The target is a winged helix-turn-helix transcriptional regulator from Pelagicoccus.

Target sequence: MVNRSSLDETFHALADPTRRAILEEIAKGDPTVGELGRPFAMSAPAISKHLKVLERAGLVTRVREGKVNRFRLNSECLEAACELMRDLSELWRDRDEAVEAENEVAPVVVEDDEMWKY

Starting minibinder sequence: SREARAMRRLYEDLNEYIGEPLSKEEVADIIRDSARILRIAESGRPAAEIASDLEGLAERFLAAIREERA

The predicted pose of the binder on its target:
Amino acid sequence: MVNRSSLDETFHALADPTRRAILEEIAKGDPTVGELGRPFAMSAPAISKHLKVLERAGLVTRVREGKVNRFRLNSECLEAACELMRDLSELWRDRDEAVEAENEVAPVVVEDDEMWKY
Amino acid sequence: SREARAMRRLYEDLNEYIGEPLSKEEVADIIRDSARILRIAESGRPAAEIASDLEGLAERFLAAIREERA
């Protein structure tokens, strides 16, 4: 079972569109901070701030290559977040079907022209 | 509708995980972008199926937003 606080950090990290764009670049290859700076026109310190948030969330890992670090997407972490979003959508869809079926079993004791707004 | 209620509940759950008030459009962007990133990372793999499911979810979520505004 996934730890709720770990998923909280993952979704918080995904909430920022700049961080999602950085993740997309990381998914395309394993860039250095310098390589990330070009597509975003951002300084290395600005990119590093976002990378720290992504690392803390577990979405990105740092891999040393010689004298520089490269950043790799943790696809398992991202996949878990995506699975949760999908599973929640199916859970709520299934529950609403079951609730509506049970409501049809009980006889209507109110007037016919009553609005069903619940 | 049943679908609209399910999407509203998903929205509420995701906002709770995120811990800050996001618009429904921002949540839709998160769903869509996450699917795209996953597809790039795992092309032609089982994760591509999850990405496809999430792309469909993003479309359903956006449709629910449009229905609320109609």

All structures and binding effects described here are computational predictions, not experimental measurements.

## Candidate 1

Consider the binder mutation glutamate 20 to aspartate, which is predicted to leave binding about the same. This loop residue only grazes target Ala15, and the shorter aspartate has no persistent contact, so there seems little to lose. Binder Arg5 and Arg8 gain contacts with target Asp112 and Trp116, respectively, without evident benefit. The starting design remains the parent sequence.

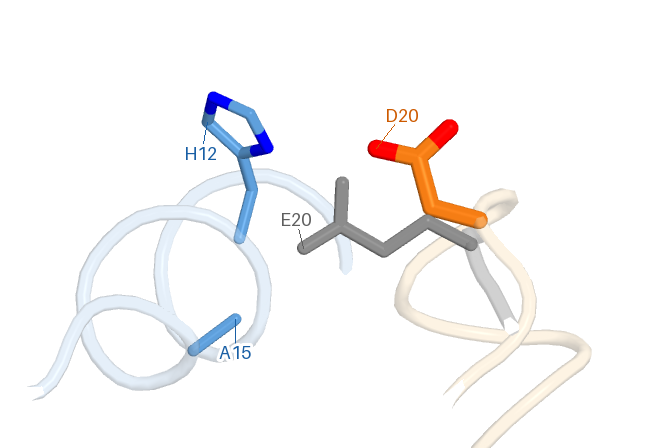
Glutamate 20 to aspartate, with the old side chain in gray, the new one in orange, and target His12 and Ala15 in blue. Each close-up shows one of several predicted models, with close polar atoms joined by dashes; the text counts only contacts that most of the models share.

## Candidate 2

Following leucine 22 to proline and isoleucine 31 to valine, predicted affinity decreases relative to the parent sequence. Loop position 22 loses its marginal contact with target Ala15, while position 31 in helix 2 still brushes target Met85. Binder helix 1 loses packing against target Met85, Trp92 and Asp96, which suggests an indirect effect of either mutation or both. Neither is kept.

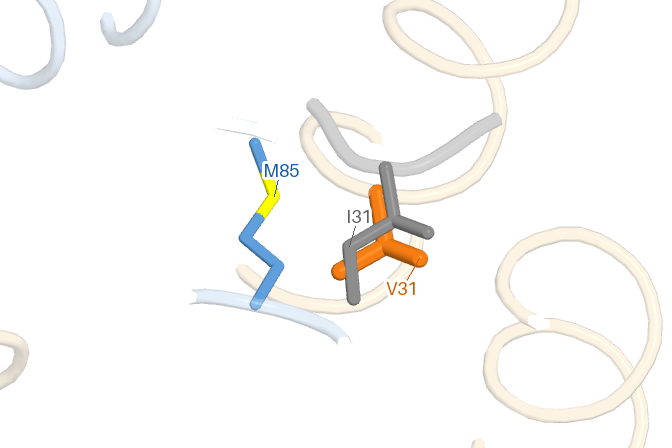
Isoleucine 31 to valine, shown with target Met85.

## Candidate 3

Carrying leucine 10 to methionine and glutamate 16 to aspartate, both in helix 1, the modelled complex appears less stable than that of the parent sequence. Binder Met10 trades target Leu88 for Met85 and Ser89. At position 16, a salt bridge to target Arg4 gives way to a backbone hydrogen bond, perhaps because aspartate has less reach. Either loss could outweigh the contacts gained, and the pair is dropped.

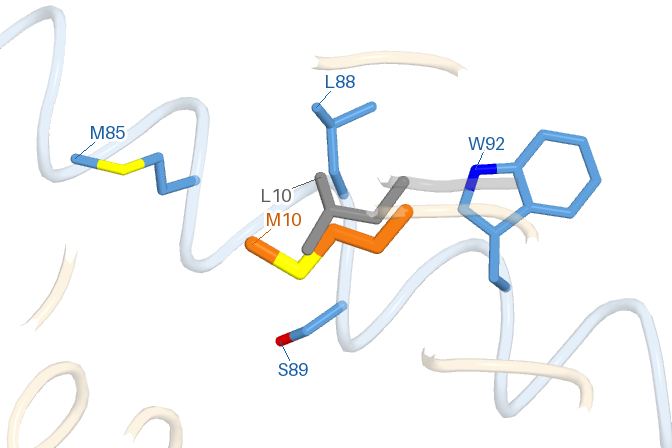
Leucine 10 to methionine, with target Met85, Leu88, Ser89 and Trp92.

## Candidate 4

Consider aspartate 13 to proline with leucine 54 to glutamate, which together are predicted to worsen binding greatly. Proline removes a hydrogen bond and packing with target Trp92, and may distort helix 1. In helix 3, binder Leu54 rests against target Cys82, Met85 and Arg86, whereas glutamate scarcely reaches Cys82; a charge is probably costly on this largely nonpolar patch. The binder shifts on the target, and neither mutation is retained.

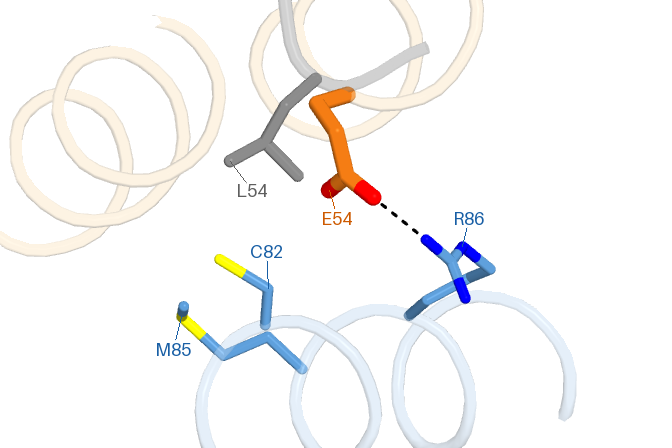
Leucine 54 to glutamate, with target Cys82, Met85 and Arg86.

## Candidate 5

Following arginine 2 to tyrosine, predicted affinity stays near that of the parent sequence. At the start of helix 1, tyrosine preserves packing with target Asp96 and Glu97 and lies against target Glu100 in place of a salt bridge. That charge pair therefore seems dispensable when a large side chain covers the same surface. The mutation is not adopted.

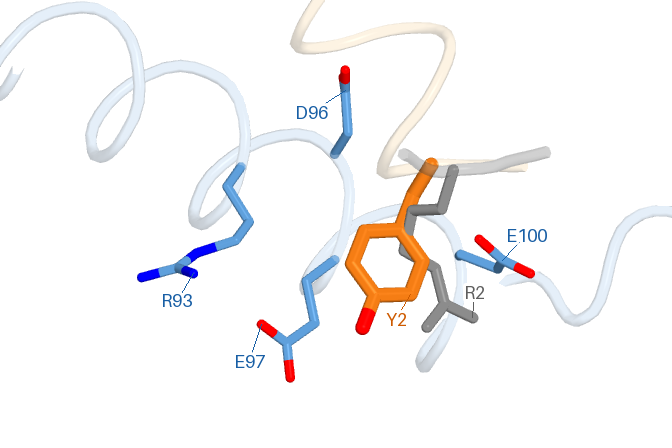
Arginine 2 to tyrosine, with target Arg93, Asp96, Glu97 and Glu100.

## Candidate 6

Carrying leucine 10 to phenylalanine and leucine 22 to alanine, the modelled complex appears more stable than that of the parent sequence. Binder Phe10 reaches target Met85 and Ser89, as methionine does, but also holds on to target Leu88. Binder Ala22 has no lasting contact, and binder Ile18 loses its packing against target Phe11. Broader coverage by the aromatic ring is a plausible source of the gain, although no candidate isolates it. Both mutations enter the parent sequence.

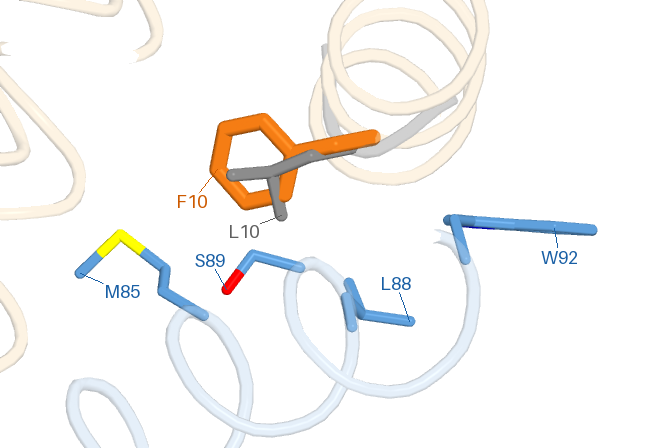
Leucine 10 to phenylalanine, with target Met85, Leu88, Ser89 and Trp92.

## Candidate 7

Consider arginine 9 to glycine in helix 1, which is predicted to improve binding. Packing against target Trp92 is replaced by a backbone hydrogen bond to the same residue, while binder Arg2 loses its salt bridge to target Glu100. Glycine usually destabilizes helices, but removing the side chain here may let the tryptophan approach the backbone. The mutation is carried forward.

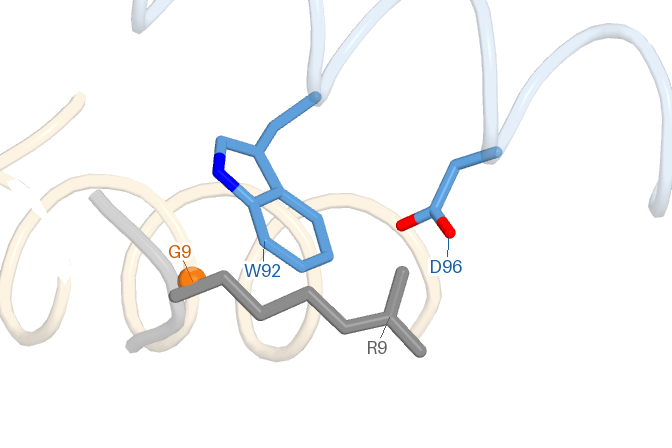
Arginine 9 to glycine, with target Trp92 and Asp96.

## Candidate 8

Following arginine 2 to glutamate and leucine 14 to glutamate, predicted affinity falls far below that of the parent sequence. Both helix 1 positions disengage: position 2 from target Asp96 and Glu100, and position 14 from target Phe11 and Met85. The binder moves, and its Ala6 and Gly9 lose contact with target Trp92. Charge repulsion at the first site and the cost of burying a charge at the second may both contribute. The pair is discarded.

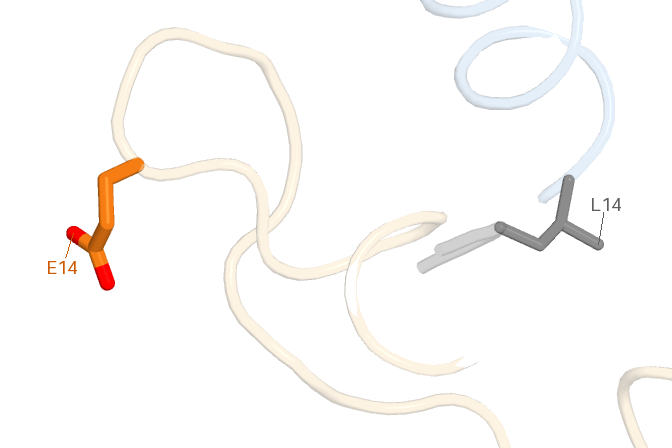
Leucine 14 to glutamate, with the old binder superimposed on the new pose and no target residue near enough to draw.

## Candidate 9

Carrying arginine 5 to asparagine and arginine 60 to glutamate, the modelled complex appears about as stable as that of the parent sequence. Position 5 in helix 1 only skims target Asp96 with either residue. In helix 3, binder Glu60 turns a like-charge encounter with target Arg93 into a salt bridge, while binder Leu57 loses contact with target Met85. The better charge match brings no net gain in this pairing, and neither mutation is kept.

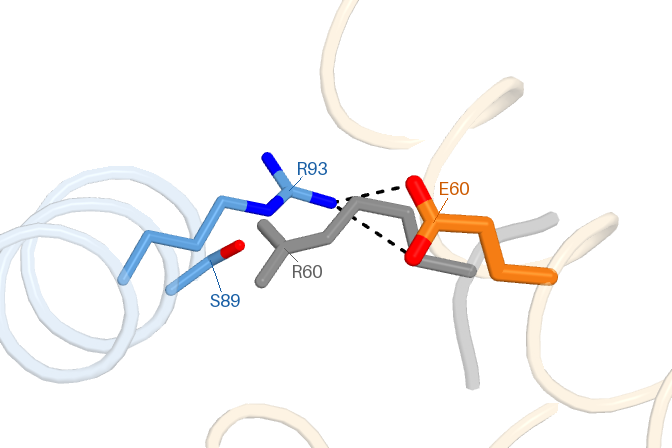
Arginine 60 to glutamate, with target Ser89 and Arg93.

## Candidate 10

Consider serine 34 to asparagine with alanine 41 to isoleucine, which are expected to worsen binding severely. In the parent sequence, binder Ser34 lightly touches target Leu14, Leu78, Cys82 and Met85, and binder Ala41 sits against target Leu73. Larger side chains may not fit on this face of helix 2, but the candidate cannot be placed reliably on the target, so its contacts are unknown. Both small residues stay.

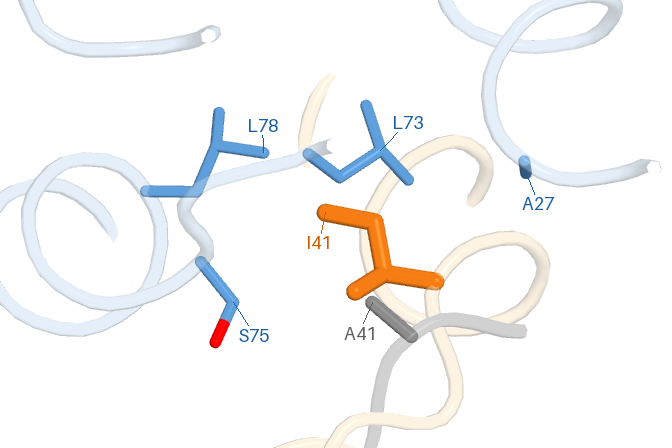
Alanine 41 to isoleucine, with target Ala27, Leu73, Ser75 and Leu78.

## Candidate 11

Following arginine 36 to proline and glutamate 42 to aspartate, predicted affinity drops sharply. In the parent sequence, binder Arg36 forms a salt bridge with target Glu24, and binder loop residue Glu42 hydrogen-bonds to target Ser75. Proline cannot form that bridge and may disrupt helix 2, while aspartate shortens the loop residue's reach. No reliable binding geometry emerges to distinguish these explanations, and neither mutation is adopted.

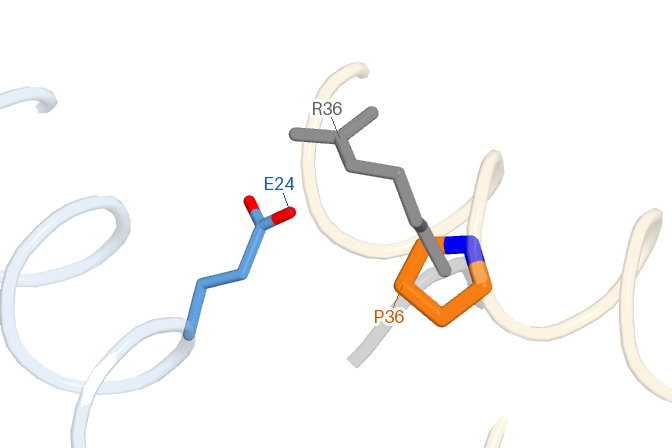
Arginine 36 to proline, with the candidate superimposed on the earlier design's pose and target Glu24 drawn.

## Candidate 12

Carrying lysine 24 to proline and leucine 38 to phenylalanine, the modelled complex appears more stable than that of the parent sequence. Binder Pro24 meets target Trp116, whereas the lysine has no regular partner; it lies at the start of helix 2, where proline is generally easier to accommodate. Further along, binder Phe38 presents a larger nonpolar surface to the same target residues as leucine: Leu78, Glu79 and Cys82. Either change could help, and both are carried forward.

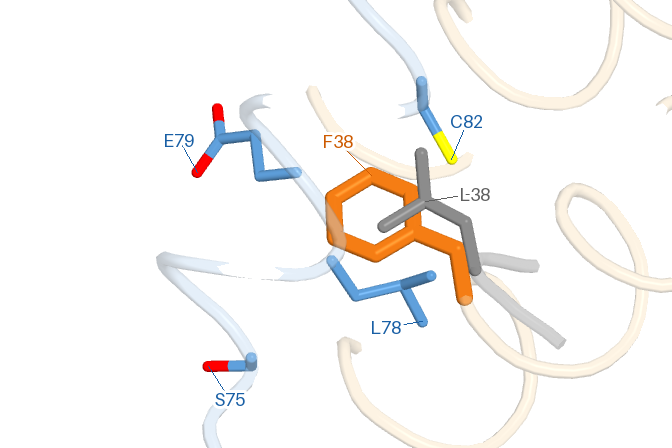
Leucine 38 to phenylalanine, with target Ser75, Leu78, Glu79 and Cys82.

## Candidate 13

Consider isoleucine 18 to phenylalanine with the reversion of phenylalanine 38 to leucine, which are predicted to leave binding essentially unchanged. In helix 1, binder Phe18 packs against target Phe11, which isoleucine only grazes, and position 38 keeps its partners. Leucine may serve as well as phenylalanine there, or the two mutations may offset each other. The parent sequence stays as it is.

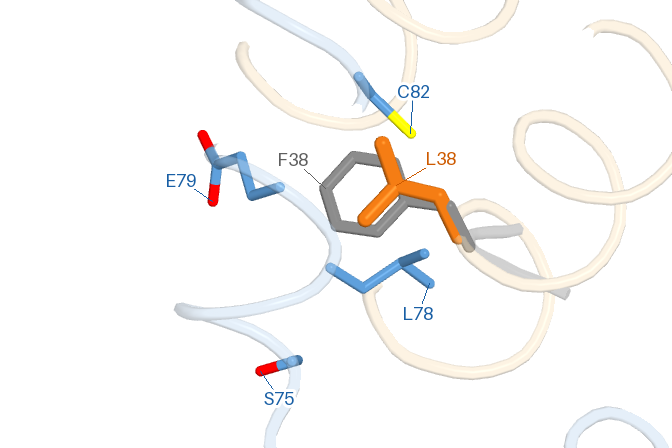
Phenylalanine 38 to leucine, with target Ser75, Leu78, Glu79 and Cys82.

## Candidate 14

Following asparagine 15 to serine and tyrosine 17 to phenylalanine, both in helix 1, computed affinity decreases relative to the parent sequence. Binder Phe17 still lies against target Arg4, Leu7, Asp8, Phe11 and Leu84, but the hydrogen bond to Arg4 disappears. This suggests a role for the tyrosine hydroxyl, although position 15 also loses a faint contact with target Tyr118. Neither mutation is retained.

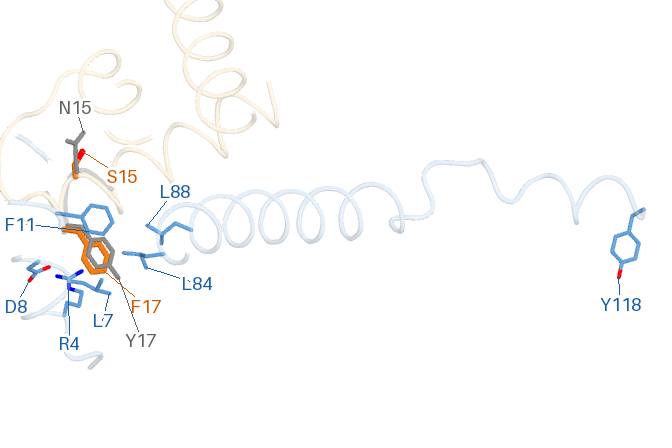
Tyrosine 17 to phenylalanine and asparagine 15 to serine, with target Arg4, Leu7, Asp8, Phe11, Leu84, Leu88 and Tyr118.

## Candidate 15

Carrying arginine 8 to glutamine, the modelled complex appears as stable as that of the parent sequence. This helix 1 position gives up its contact with target Met115 and finds no replacement, which suggests that the contact contributes little. The arginine stays.

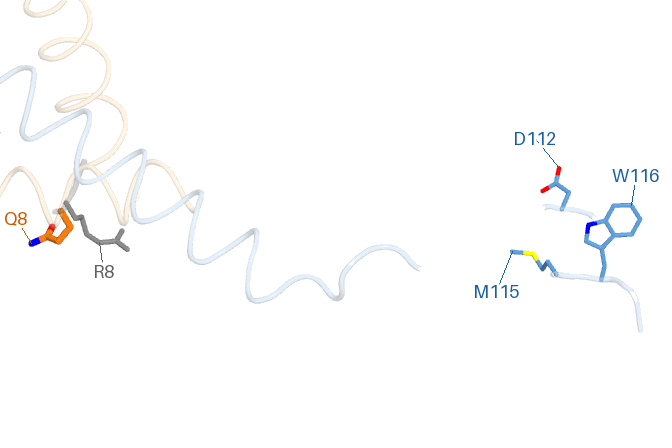
Arginine 8 to glutamine, with target Asp112, Met115 and Trp116.

## Candidate 16

Consider aspartate 53 to glutamate with leucine 54 to methionine, two helix 3 mutations that are predicted to worsen binding. The salt bridge from position 53 to target Arg86 survives, but neither position now packs against that arginine. Binder Ile50 also loses target Cys82 and Glu83. Since charge and nonpolar character are preserved, side-chain shape probably matters here. The pair is dropped.

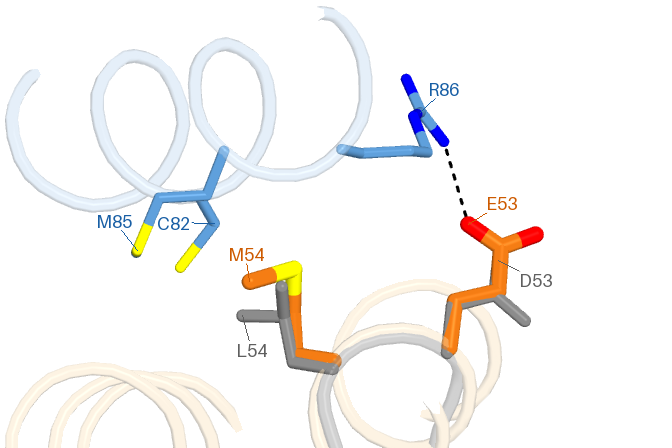
Leucine 54 to methionine and aspartate 53 to glutamate, with target Cys82, Met85 and Arg86.

## Candidate 17

Following phenylalanine 38 to arginine, predicted affinity is lower than for the parent sequence. Arginine gains a salt bridge to target Glu79 but loses target Leu78, which both leucine and phenylalanine contact. Binder Ala41 also parts from target Leu73. Nonpolar packing at this end of helix 2 seems worth more than the new charge pair, and phenylalanine is retained.

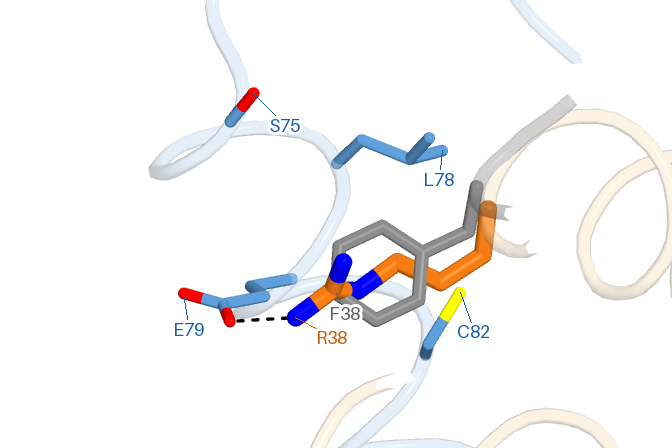
Phenylalanine 38 to arginine, with target Ser75, Leu78, Glu79 and Cys82.

## Candidate 18

Carrying isoleucine 50 to tryptophan in helix 3, the modelled complex appears far less stable than that of the parent sequence. Tryptophan keeps target Cys82 and exchanges target Glu83 for Glu79 and Arg86. Binder Ala41 and Glu42 lose their packing against target Leu73 and Ser75, respectively, suggesting that the bulky ring disturbs the neighboring interface. The mutation is not kept.

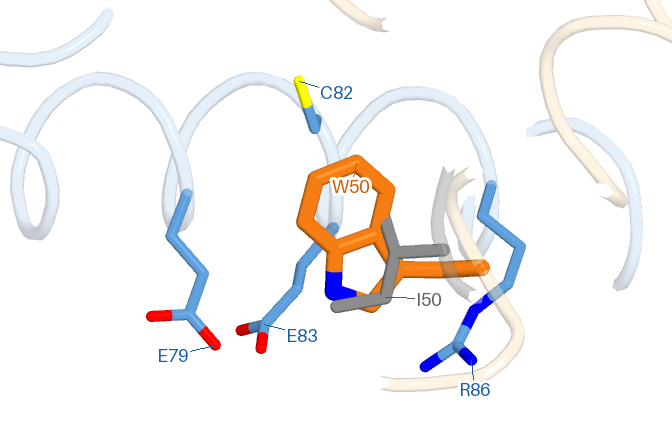
Isoleucine 50 to tryptophan, with target Glu79, Cys82, Glu83 and Arg86.

## Overall design and target preferences

Candidate 12 ranks best overall and is predicted to bind far better than the starting design. It carries arginine 9 to glycine, leucine 10 to phenylalanine, leucine 22 to alanine, lysine 24 to proline and leucine 38 to phenylalanine, and its interface is modelled with confidence.

Final sequence: SREARAMRGFYEDLNEYIGEPASPEEVADIIRDSARIFRIAESGRPAAEIASDLEGLAERFLAAIREERA

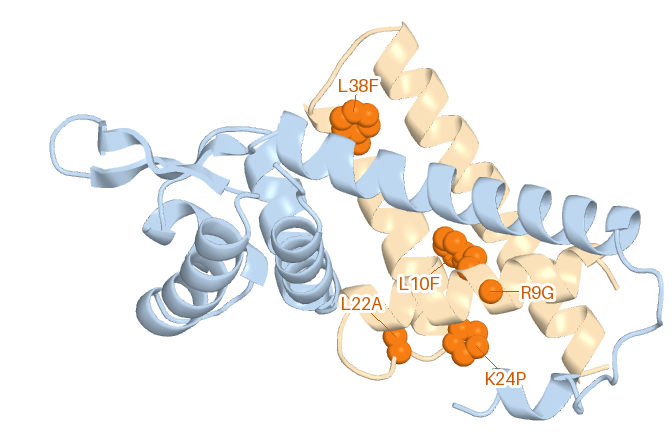
The final complex, with the target in pale blue, the binder in pale orange, and side chains that differ from the start as orange spheres.

The predictions favor a nonpolar binder face spread over three helices. Binder Phe10, Leu14 and Leu54 cover target Phe11, Cys82, Met85 and Leu88, while binder Ile37 and phenylalanine, or possibly leucine, at position 38 cover target Leu78. Glycine at position 9 suits target Trp92, and proline at position 24 adds contact with target Trp116. Around this face, the favored design keeps hydrogen bonds from binder Asp13, Tyr17 and Glu42 to target Trp92, Arg4 and Ser75, respectively, and salt bridges from binder Asp33, Arg36 and Asp53 to target Arg20, Glu24 and Arg86. Binder positions 2, 5, 8, 20 and 60 each tolerate at least one replacement.

The predictions most directly disfavor arginine at binder position 38 and tryptophan at 50. With less certainty, because the mutations come in pairs, they argue against charge at 14 and 54, proline at 13 and 36, larger residues at 34 and 41, and reshaping of 53 and 54. Overall, they favor closely fitting nonpolar side chains and preserved polar contacts over added salt bridges.